# A minibinder against a bacterial CarD-like protein

A tryptophan on one of the target's helices is the most distinctive residue of this binding site, which also takes in neighboring strands and loops. The target is a bacterial CarD-like/TRCF RNAP-interacting domain-containing protein, possibly represented here by a single domain. All structures and binding effects described below are computed rather than measured.

Target sequence: MILTVGTKVNYPCQGPCVIGPVVKKVVEGKPTRFYHLVVLDGGGGELFVPVDKAEALGIRRLLKRSEIPKLLDQLKKAARTAGAATAKNWKQRTVDNLRLFTSGSASDLAKVVESLTDLSETKALSPSEKWTLERARKLLVCEISEVMGKTKSAVAEQLDNALKAREKRNEEAGTRSGSDSQPNQGVMRRA

Starting binder, 63 residues: SIEELIKKIKEIAKKKGKKLFIEKDGKNGDKVKVFILSKNFVFFVNQKPNPDFVMQIQLLLLQ

This is the structural model for those sequences.
């Protein structure tokens, strides 16, 4: 994958970035080329990623405009497996969500938002689950905003409306069978 | 505080066996550059520290 200066990409868990000039640097006696990425979150963050590792790290071009409606439609759908999320313990949910969150896929990121939003309707989220949900929402909003040229506020409203439609469809389908018996147990573990 | 955030990041990097180099930056020392040395990778992060900063660094350290 060859990325030119000014190309917008997604870096997993960091969100939309802009490719700057390639930088050459000697690392452990070996000349190495790095993509310079500037994160588009307003924080001014910069990343340097070896050119030959970009694909393996999950860096991708942003979604096409035509893909945004499909992503929003995914969020609107009722949960396909009744009780599946409620059948898992919190440790299994954390592992699954971390895998999806770090994959770099926009659809996988949407699955994290779906899962944690559904869970939040039956129980209080842990602090780490709240953080993960808020981060996943922010990353989706940022990418959709960049792709569609809409404000983050307008995109956040679209996302919320999709999730409200999802909630109604879940109720109509009976996919929520009651409260999750899993108690809230605190911060997500990463080590 | 910035110092508490830096301390947490160093602890996490040590547990992961990753080398970390951190510099304060900006006119008032309100930005942080974090250099992560991980297997054939060199990452540079320069942003204002906030509560999410530690989590962002943790995610980078998983790579």
């Amino acid at each position: 994958m060859i990325l030119t200066v000014g190309t917008k990409v997604n870096y997993p868990c960091q969100g939309p970035c802009v490719i700057g000039p390639v930088v050459k640097k000697v690392v452990e006696g070996k000349p190495t080329r790095f993509y310079h990425l500037v994160v588009l979150d307003g924080g001014g963050g910069e990343l340097f990623v070896p050119v030959d590792k970009a694909e393996a790290l999950g860096i991708r071009r942003l979604l096409k405009r035509s893909e945004i409606p499909k992503l929003l439609d995914q969020l609107k759908k009722a949960a396909r497996t009744a009780g599946a999320a409620t059948a898992k313990n919190w440790k299994q949910r954390t592992v699954d969500n971390l895998r999806l969150f770090t994959s770099g896929s926009a659809s996988d990121l949407a699955k994290v938002v779906e899962s944690l939003t559904d869970l939040s309707e039956t129980k209080a989220l842990s602090p780490s689950e709240k953080w993960t949900l808020e981060r996943a929402r922010k990353l989706l909003v940022c990418e959709i905003s960049e792709v569609m040229g809409k404000t983050k506020s307008a995109v956040a409203e679209q996302l919320d409306n999709a999730l409200k439609a999802r909630e109604k469809r879940n109720e109509e389908a009976g996919t929520r069978s009651g409260s999750d018996s899993q108690p809230n147990q605190g911060v997500m573990r990463r080590a | 505080s910035i110092e508490e955030l830096i301390k947490k990041i160093k602890e996490i990097a040590k547990k992961k066996g990753k080398k970390l180099f951190i510099e304060k930056d900006g006119k008032n020392g309100d930005k942080v550059k974090v250099f992560i040395l991980s297997k054939n990778f060199v990452f540079f992060v320069n942003q204002k520290p906030n509560p999410d900063f530690v989590m962002q660094i943790q995610l980078l350290l998983l790579q």

At the start, the binder's third strand places Phe41 against the target's Leu57 and Phe43 against its Leu47. On the binder's second helix, Asp52 and Met55 meet the target's tryptophan, Trp131, while Leu59 and Leu60 lie against its Cys13, Phe101, Tyr11 and Gln14. Each trial modifies the running best and is compared with it.

## The third strand and second helix

In trial 1, the binder is altered by Phe43 to Tyr in its third strand. Its predicted grip on the target is thereby greatly tightened. The new ring keeps the contact with the target's Leu47 and also reaches Gly45. The pose shifts, so that the binder's Val42 forms a backbone hydrogen bond with the target's Phe48, its Asn40 rests on the target's Leu57, and its Lys39 makes a backbone hydrogen bond to the target's Lys53. The added hydroxyl has no identified bonding partner, so the benefit may come from better pairing of the two proteins' strands. Tyr43 is carried forward.

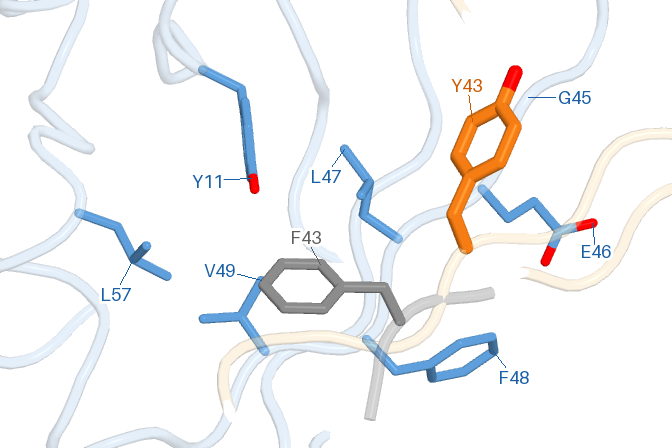
Phe43 to Tyr near the target's Gly45, Leu47 and Phe48, with the old side chain gray, the new one orange and target residues blue. Each close-up shows one of several predicted models, with close polar atoms joined by dashes; the text follows the consensus of the predictions, so the two can differ.

Trial 2 models Met55 to Phe in the second helix, and it appears to impair binding severely. Both side chains lie against the target's Trp131, but the surrounding contacts change. The binder's Asp52 loses a salt bridge to the target's Lys138, its Gln56 moves from the target's Arg135 to Gln14, and its Gln63 stops packing on the target's Tyr11. A rigid ring may fit less easily beside the tryptophan than flexible methionine does, disturbing the helix. Met55 stays.

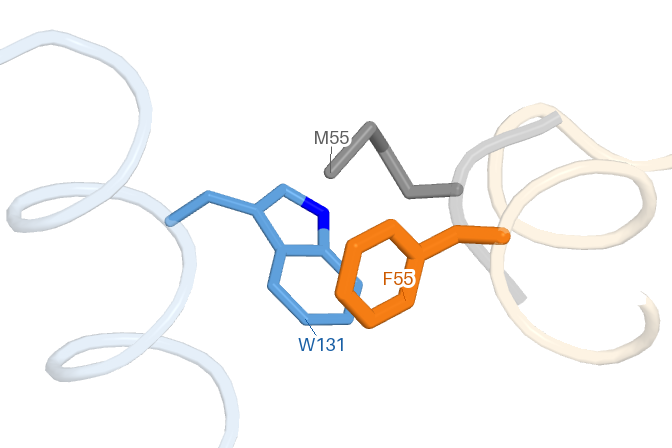
Met55 to Phe beside the target's Trp131.

In trial 3, Phe41 to Tyr in the third strand is expected to weaken binding greatly. In the running best, Phe41 sits on the target's Leu47, whereas tyrosine contacts Val27 instead. The binder's Asp52 again loses the target's Lys138, and its Gln63 no longer packs on the target's Tyr11. The hydroxyl may be hard to accommodate among these nonpolar side chains, pushing the ring out of place. The substitution is dropped.

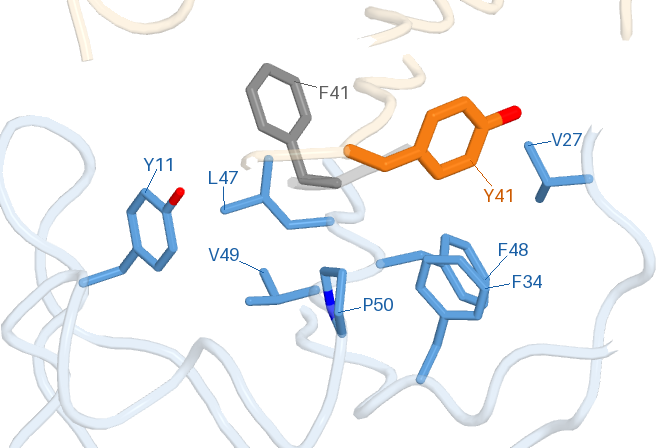
Phe41 to Tyr among the target's Val27, Leu47, Phe48 and Val49.

Trial 4 alters the same strand by Val42 to Leu and Val45 to Ile, and the modeled grip loosens. Leu42 keeps valine's backbone bond and packing with the target's Phe48 and extends to Lys25 and Phe34. Ile45 touches the target's Gly45, as valine does. These contacts do not explain the decline. Leucine favors strands less than valine does, which could contribute, but neither substitution is tested alone and neither is kept.

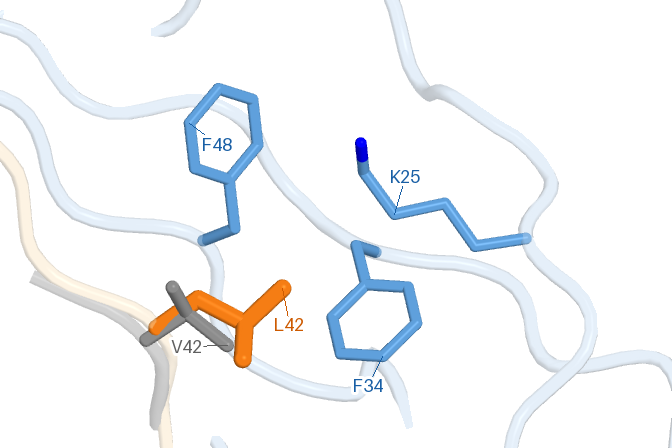
Val42 to Leu near the target's Lys25, Phe34 and Phe48.

## Polar contacts along the second helix

Trial 5 models Asp52 to Ala in the second helix and Gln63 to Met at the binder's C-terminus, and the pair appears to impair binding heavily. Asp52 hydrogen-bonds to the target's Trp131 and forms salt bridges with Arg135 and Lys138, while alanine holds no steady contact. Gln63 hydrogen-bonds to the target's Tyr11 and the backbone of Pro12, while methionine only packs against Pro12 and Leu57.

The pose also shifts. The binder's Leu59 gains the target's Arg135 and its Leu60 gains the target's Leu47, but its Phe41 and Tyr43 leave that leucine, and its Val42 loses the backbone bond to the target's Phe48. The polar groups plausibly hold the binder in register, though their separate contributions are unknown. Both original residues remain.

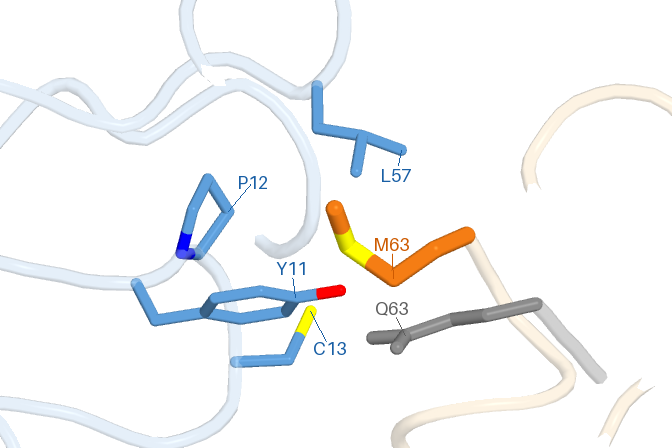
Gln63 to Met near the target's Tyr11, Pro12 and Leu57.

## The paired strands and their surroundings

In trial 6, Phe41 to Trp and Val42 to Phe are together expected to weaken binding sharply. The original strand residues contact the target's Leu47 and Phe48, respectively. The variant has no reliable predicted placement, so its contacts cannot be described. Adjacent larger rings may crowd the strand pairing, and the running best is unchanged.

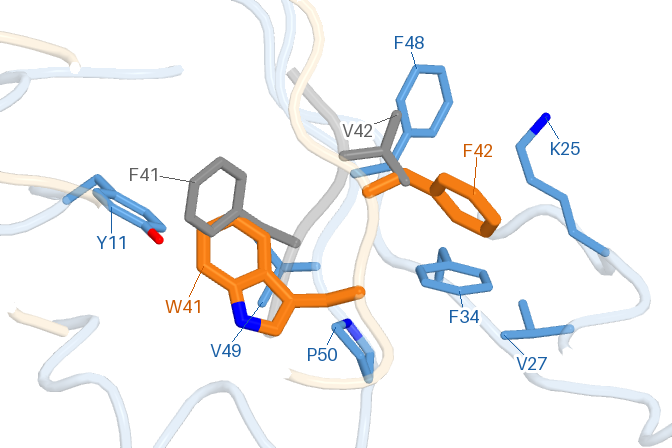
Phe41 to Trp and Val42 to Phe near the target's Val27, Phe34 and Phe48.

In trial 7, the binder is altered by Lys39 to Arg, Val42 to Ser, Phe44 to Leu and Gln63 to Asn. Its predicted grip becomes much looser. In the running best, these positions hydrogen-bond to the target's Lys53, Phe48, Glu46 and Tyr11, in that order. Serine offers less nonpolar surface than valine and asparagine has less reach than glutamine, but the variant's pose is too uncertain to confirm either explanation. None of the substitutions is retained.

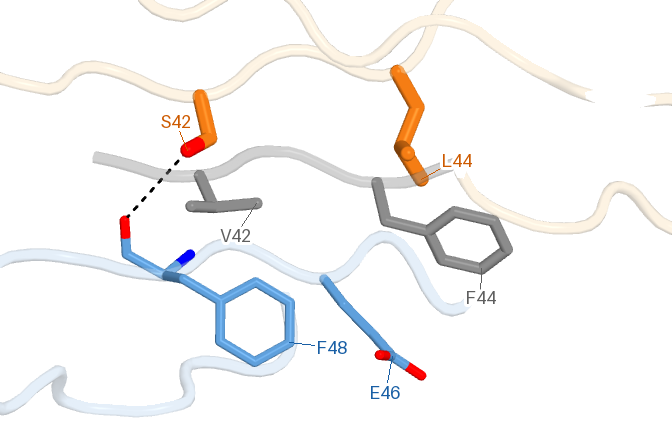
Val42 to Ser and Phe44 to Leu opposite the target's Glu46 and Phe48.

Trial 8 models Val42 to Trp and Tyr43 to Arg in the strand, with Gln56 to Tyr and Leu59 to Trp in the helix, and binding appears badly impaired. The replaced strand residues cover the target's Gly45, Leu47 and Phe48, and the helical ones touch its Arg135, Cys13, Phe101 and Trp131. No dependable pose emerges. Added bulk, or a charge facing the target's Leu47, could be responsible. The set is discarded.

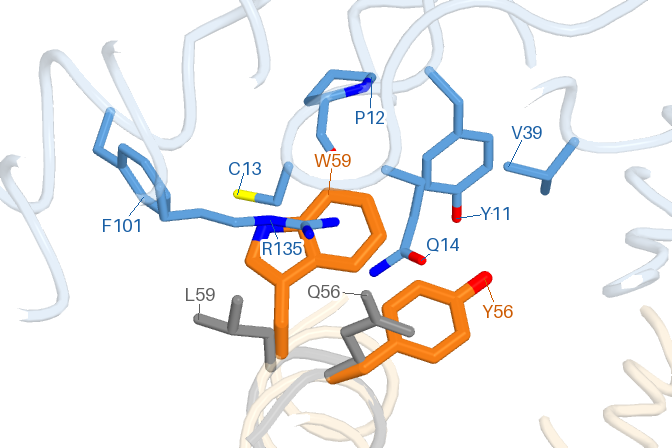
Gln56 to Tyr and Leu59 to Trp near the target's Cys13, Gln14, Phe101 and Arg135, with the variant laid onto the earlier design's pose.

In trial 9, changing Lys39, Asn40, Met55 and Leu59 all to Tyr is expected to weaken binding drastically. The binder's loop residues Lys39 and Asn40 bond to the target's Lys53, and its helical Met55 and Leu59 share the target's Trp131. Here too the model cannot place the variant with confidence. So many large rings may not fit where smaller side chains sit, but no single one can be blamed, and all are dropped.

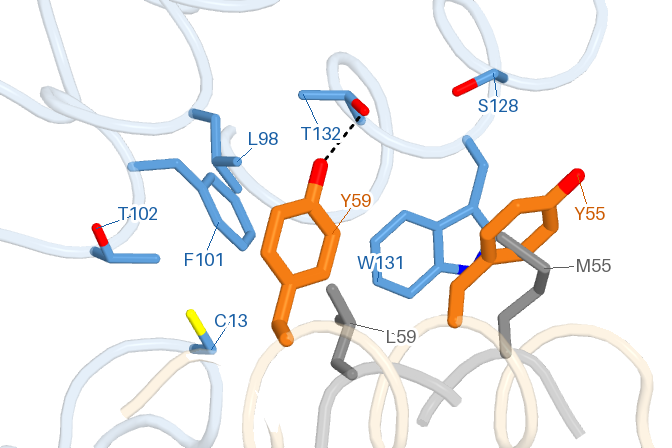
Met55 to Tyr and Leu59 to Tyr near the target's Cys13, Phe101 and Trp131.

Trial 10 alters the binder by Glu3 to Lys, Val42 to Ile, Phe44 to Lys and Gln56 to Arg, and its predicted grip tightens. Position 3, in the first helix, has no steady contact before or after. Ile42 preserves the backbone bond and packing with the target's Phe48 and adds Lys25, while keeping the β-branched shape that suits strands. Lys44 retains the backbone bond to the target's Glu46 and now lies against Phe48.

Arg56, like the glutamine it replaces, packs on the target's Arg135. It adds a backbone hydrogen bond to the target's Gln14 and a salt bridge to Asp41. These gains may offset the like charge of the target's Arg135 and the loss of the bridge between the binder's Asp52 and the target's Lys138. The improvement belongs to the whole set, which is carried forward.

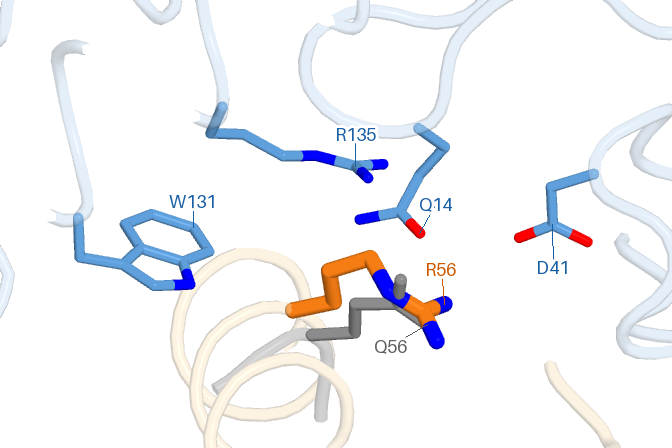
Gln56 to Arg among the target's Gln14, Asp41, Trp131 and Arg135.

## Side chains around the target's Tyr11

Trial 11 models Phe41 to Ile and Gln63 to Glu, which appear to impair binding strongly. Position 41 trades the target's Leu47 for Leu57, and the binder's Asn40 loses its own contact with that Leu57. Glu63 keeps glutamine's hydrogen bond and packing with the target's Tyr11. Loss of the phenyl ring is the more visible change, although a cost from the new negative charge cannot be excluded. Neither substitution is kept.

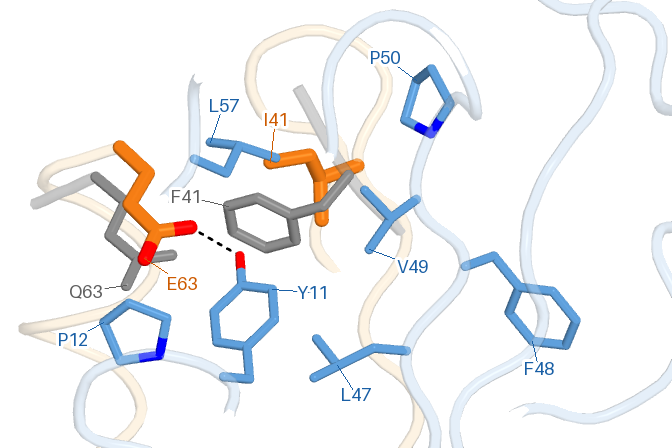
Phe41 to Ile and Gln63 to Glu near the target's Tyr11, Leu47 and Leu57.

In trial 12, Met55 to Leu and Leu60 to Ala in the second helix are expected to weaken binding. Leu55 still meets the target's Trp131 and adds Arg135. Leu60 packs against the target's Tyr11 and Gln14, whereas alanine only grazes Gln14. The binder's Tyr43 gains a hydrogen bond to that glutamine and its Pro51 reaches the target's Trp131, but its Asp52 loses the tryptophan and its Phe41 leaves the target's Leu47. A gap left by alanine could cause this rearrangement, as could the branched residue at position 55. The running best stands.

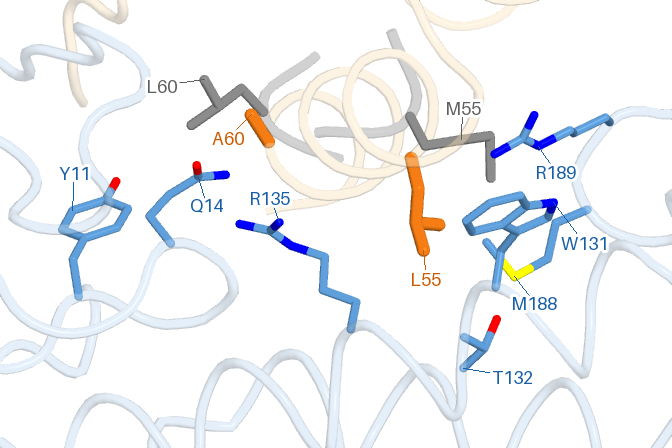
Met55 to Leu and Leu60 to Ala near the target's Tyr11, Gln14, Trp131 and Arg135.

## The binder's loops and second strand

In trial 13, the binder is altered by Lys18 to Ile in a loop and Leu37 to Glu in its second strand. Its modeled grip is thereby tightened. Neither position holds a steady target contact before or after, although the binder's Asp52 gains a salt bridge with the target's Arg135. The contacts do not explain how this arises, and an indirect effect on the binder's fold or charge is possible. Both substitutions are carried forward.

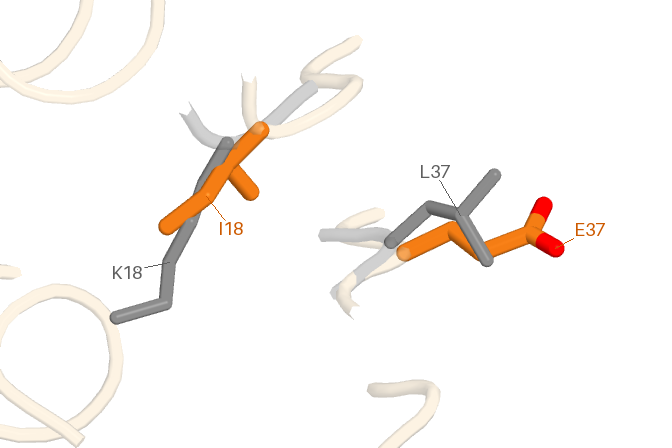
Lys18 to Ile and Leu37 to Glu, with no target residue close enough to be drawn.

Trial 14 models Asn40 to Ser in the loop before the third strand, and it appears to leave binding essentially unaffected. Serine keeps the contact with the target's Leu57 but lacks asparagine's hydrogen bond to Lys53. That bond probably contributes little, as is common where water competes for polar groups. The running best keeps Asn40.

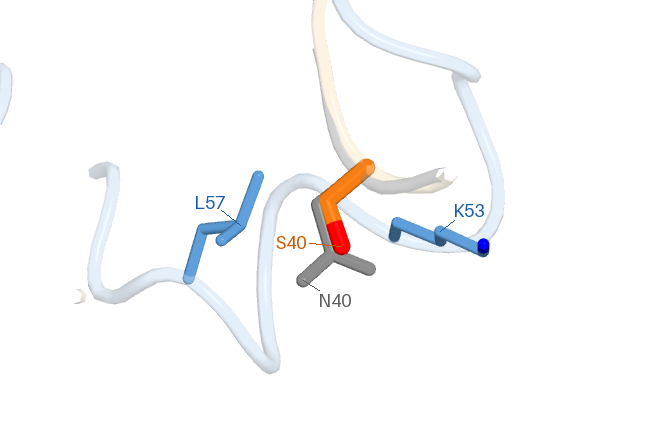
Asn40 to Ser beside the target's Lys53 and Leu57.

## The target's Phe101 patch and strand edge

In trial 15, Leu59 to Phe in the second helix is expected to leave binding about as it is. Both residues pack on the target's Cys13 and Phe101. The ring gives up the target's Trp131 and reaches Leu98 and Thr102, apparently an even exchange within a largely nonpolar patch. Leu59 is retained.

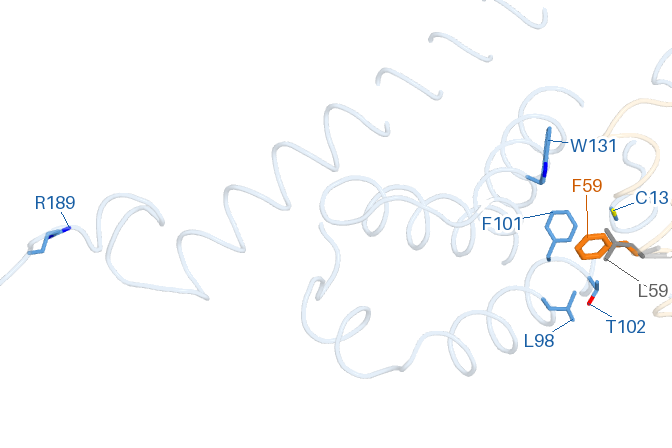
Leu59 to Phe among the target's Cys13, Leu98, Phe101, Thr102 and Trp131.

Trial 16 alters the binder by Phe41 to Tyr, Lys44 to Arg and Gln47 to Lys in the strand, with Leu60 to Asn in the helix. Its predicted grip loosens greatly. Arg44 keeps lysine's contacts and adds a salt bridge to the target's Glu46, while position 47 only brushes the target's Gly43 in either form. Tyr41 makes only glancing contact with the target's Leu47 and its neighbors, and Asn60 loses the target's Tyr11 and scarcely reaches Gln14. Packing also lapses between the binder's Asp52 and the target's Trp131, and between its Gln63 and the target's Tyr11, while the binder's Arg56 loses its bond to the target's Gln14. Lost nonpolar packing probably outweighs the new bridge, consistent with Tyr41 alone in trial 3. The set is not kept.

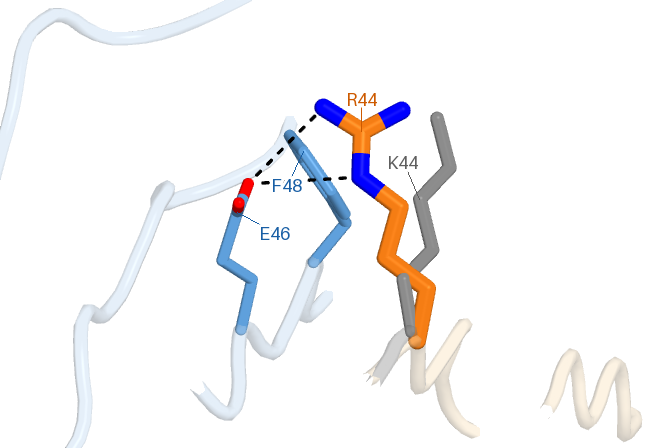
Lys44 to Arg beside the target's Glu46 and Phe48.

## The resulting complex

The best design overall comes from trial 13 and carries Lys3, Ile18, Glu37, Ile42, Tyr43, Lys44 and Arg56. It is predicted to bind far better than the starting design, and its interface is modeled with confidence. The salt bridge between its Arg56 and the target's Asp41, seen in trial 10, is not among the final contacts.

Final binder: SIKELIKKIKEIAKKKGIKLFIEKDGKNGDKVKVFIESKNFIYKVNQKPNPDFVMRIQLLLLQ

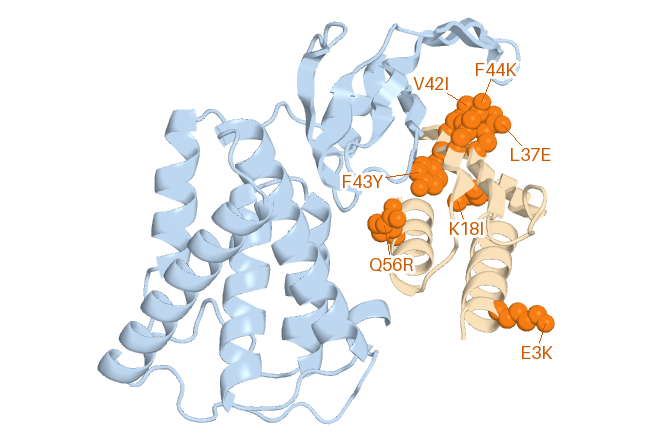
The whole final complex, with the target pale blue, the binder pale orange and the side chains that differ from the start as orange spheres.

## What the target wants from a binder

The predictions favor a strand whose backbone pairs with the target's Glu46 and Phe48 through binder positions 44 and 42. On this strand they prefer Phe41 and Tyr43 against the target's Leu47, and Tyr43 is the only improvement traced to a single substitution. A β-branched valine or isoleucine suits position 42, and lysine is accommodated at 44.

On the binder's second helix, they favor an acidic Asp52 facing the target's Trp131 and Arg135, a flexible Met55 against that tryptophan, and leucine or phenylalanine at 59 on the target's Cys13 and Phe101. They also favor Leu60 and a hydrogen-bonding Gln63 at the target's Tyr11, and Arg56 reaching the target's Gln14, although these positions vary only in combination with others.

The clearest substitutions to avoid are tyrosine at 41 and phenylalanine at 55, each predicted to cause a large loss alone. Combinations that add several bulky rings, strip the polar groups from 52 and 63, or shrink Leu60 also fare poorly. Across these predictions, an extra local contact is of little value when the strand and helix lose their fit elsewhere.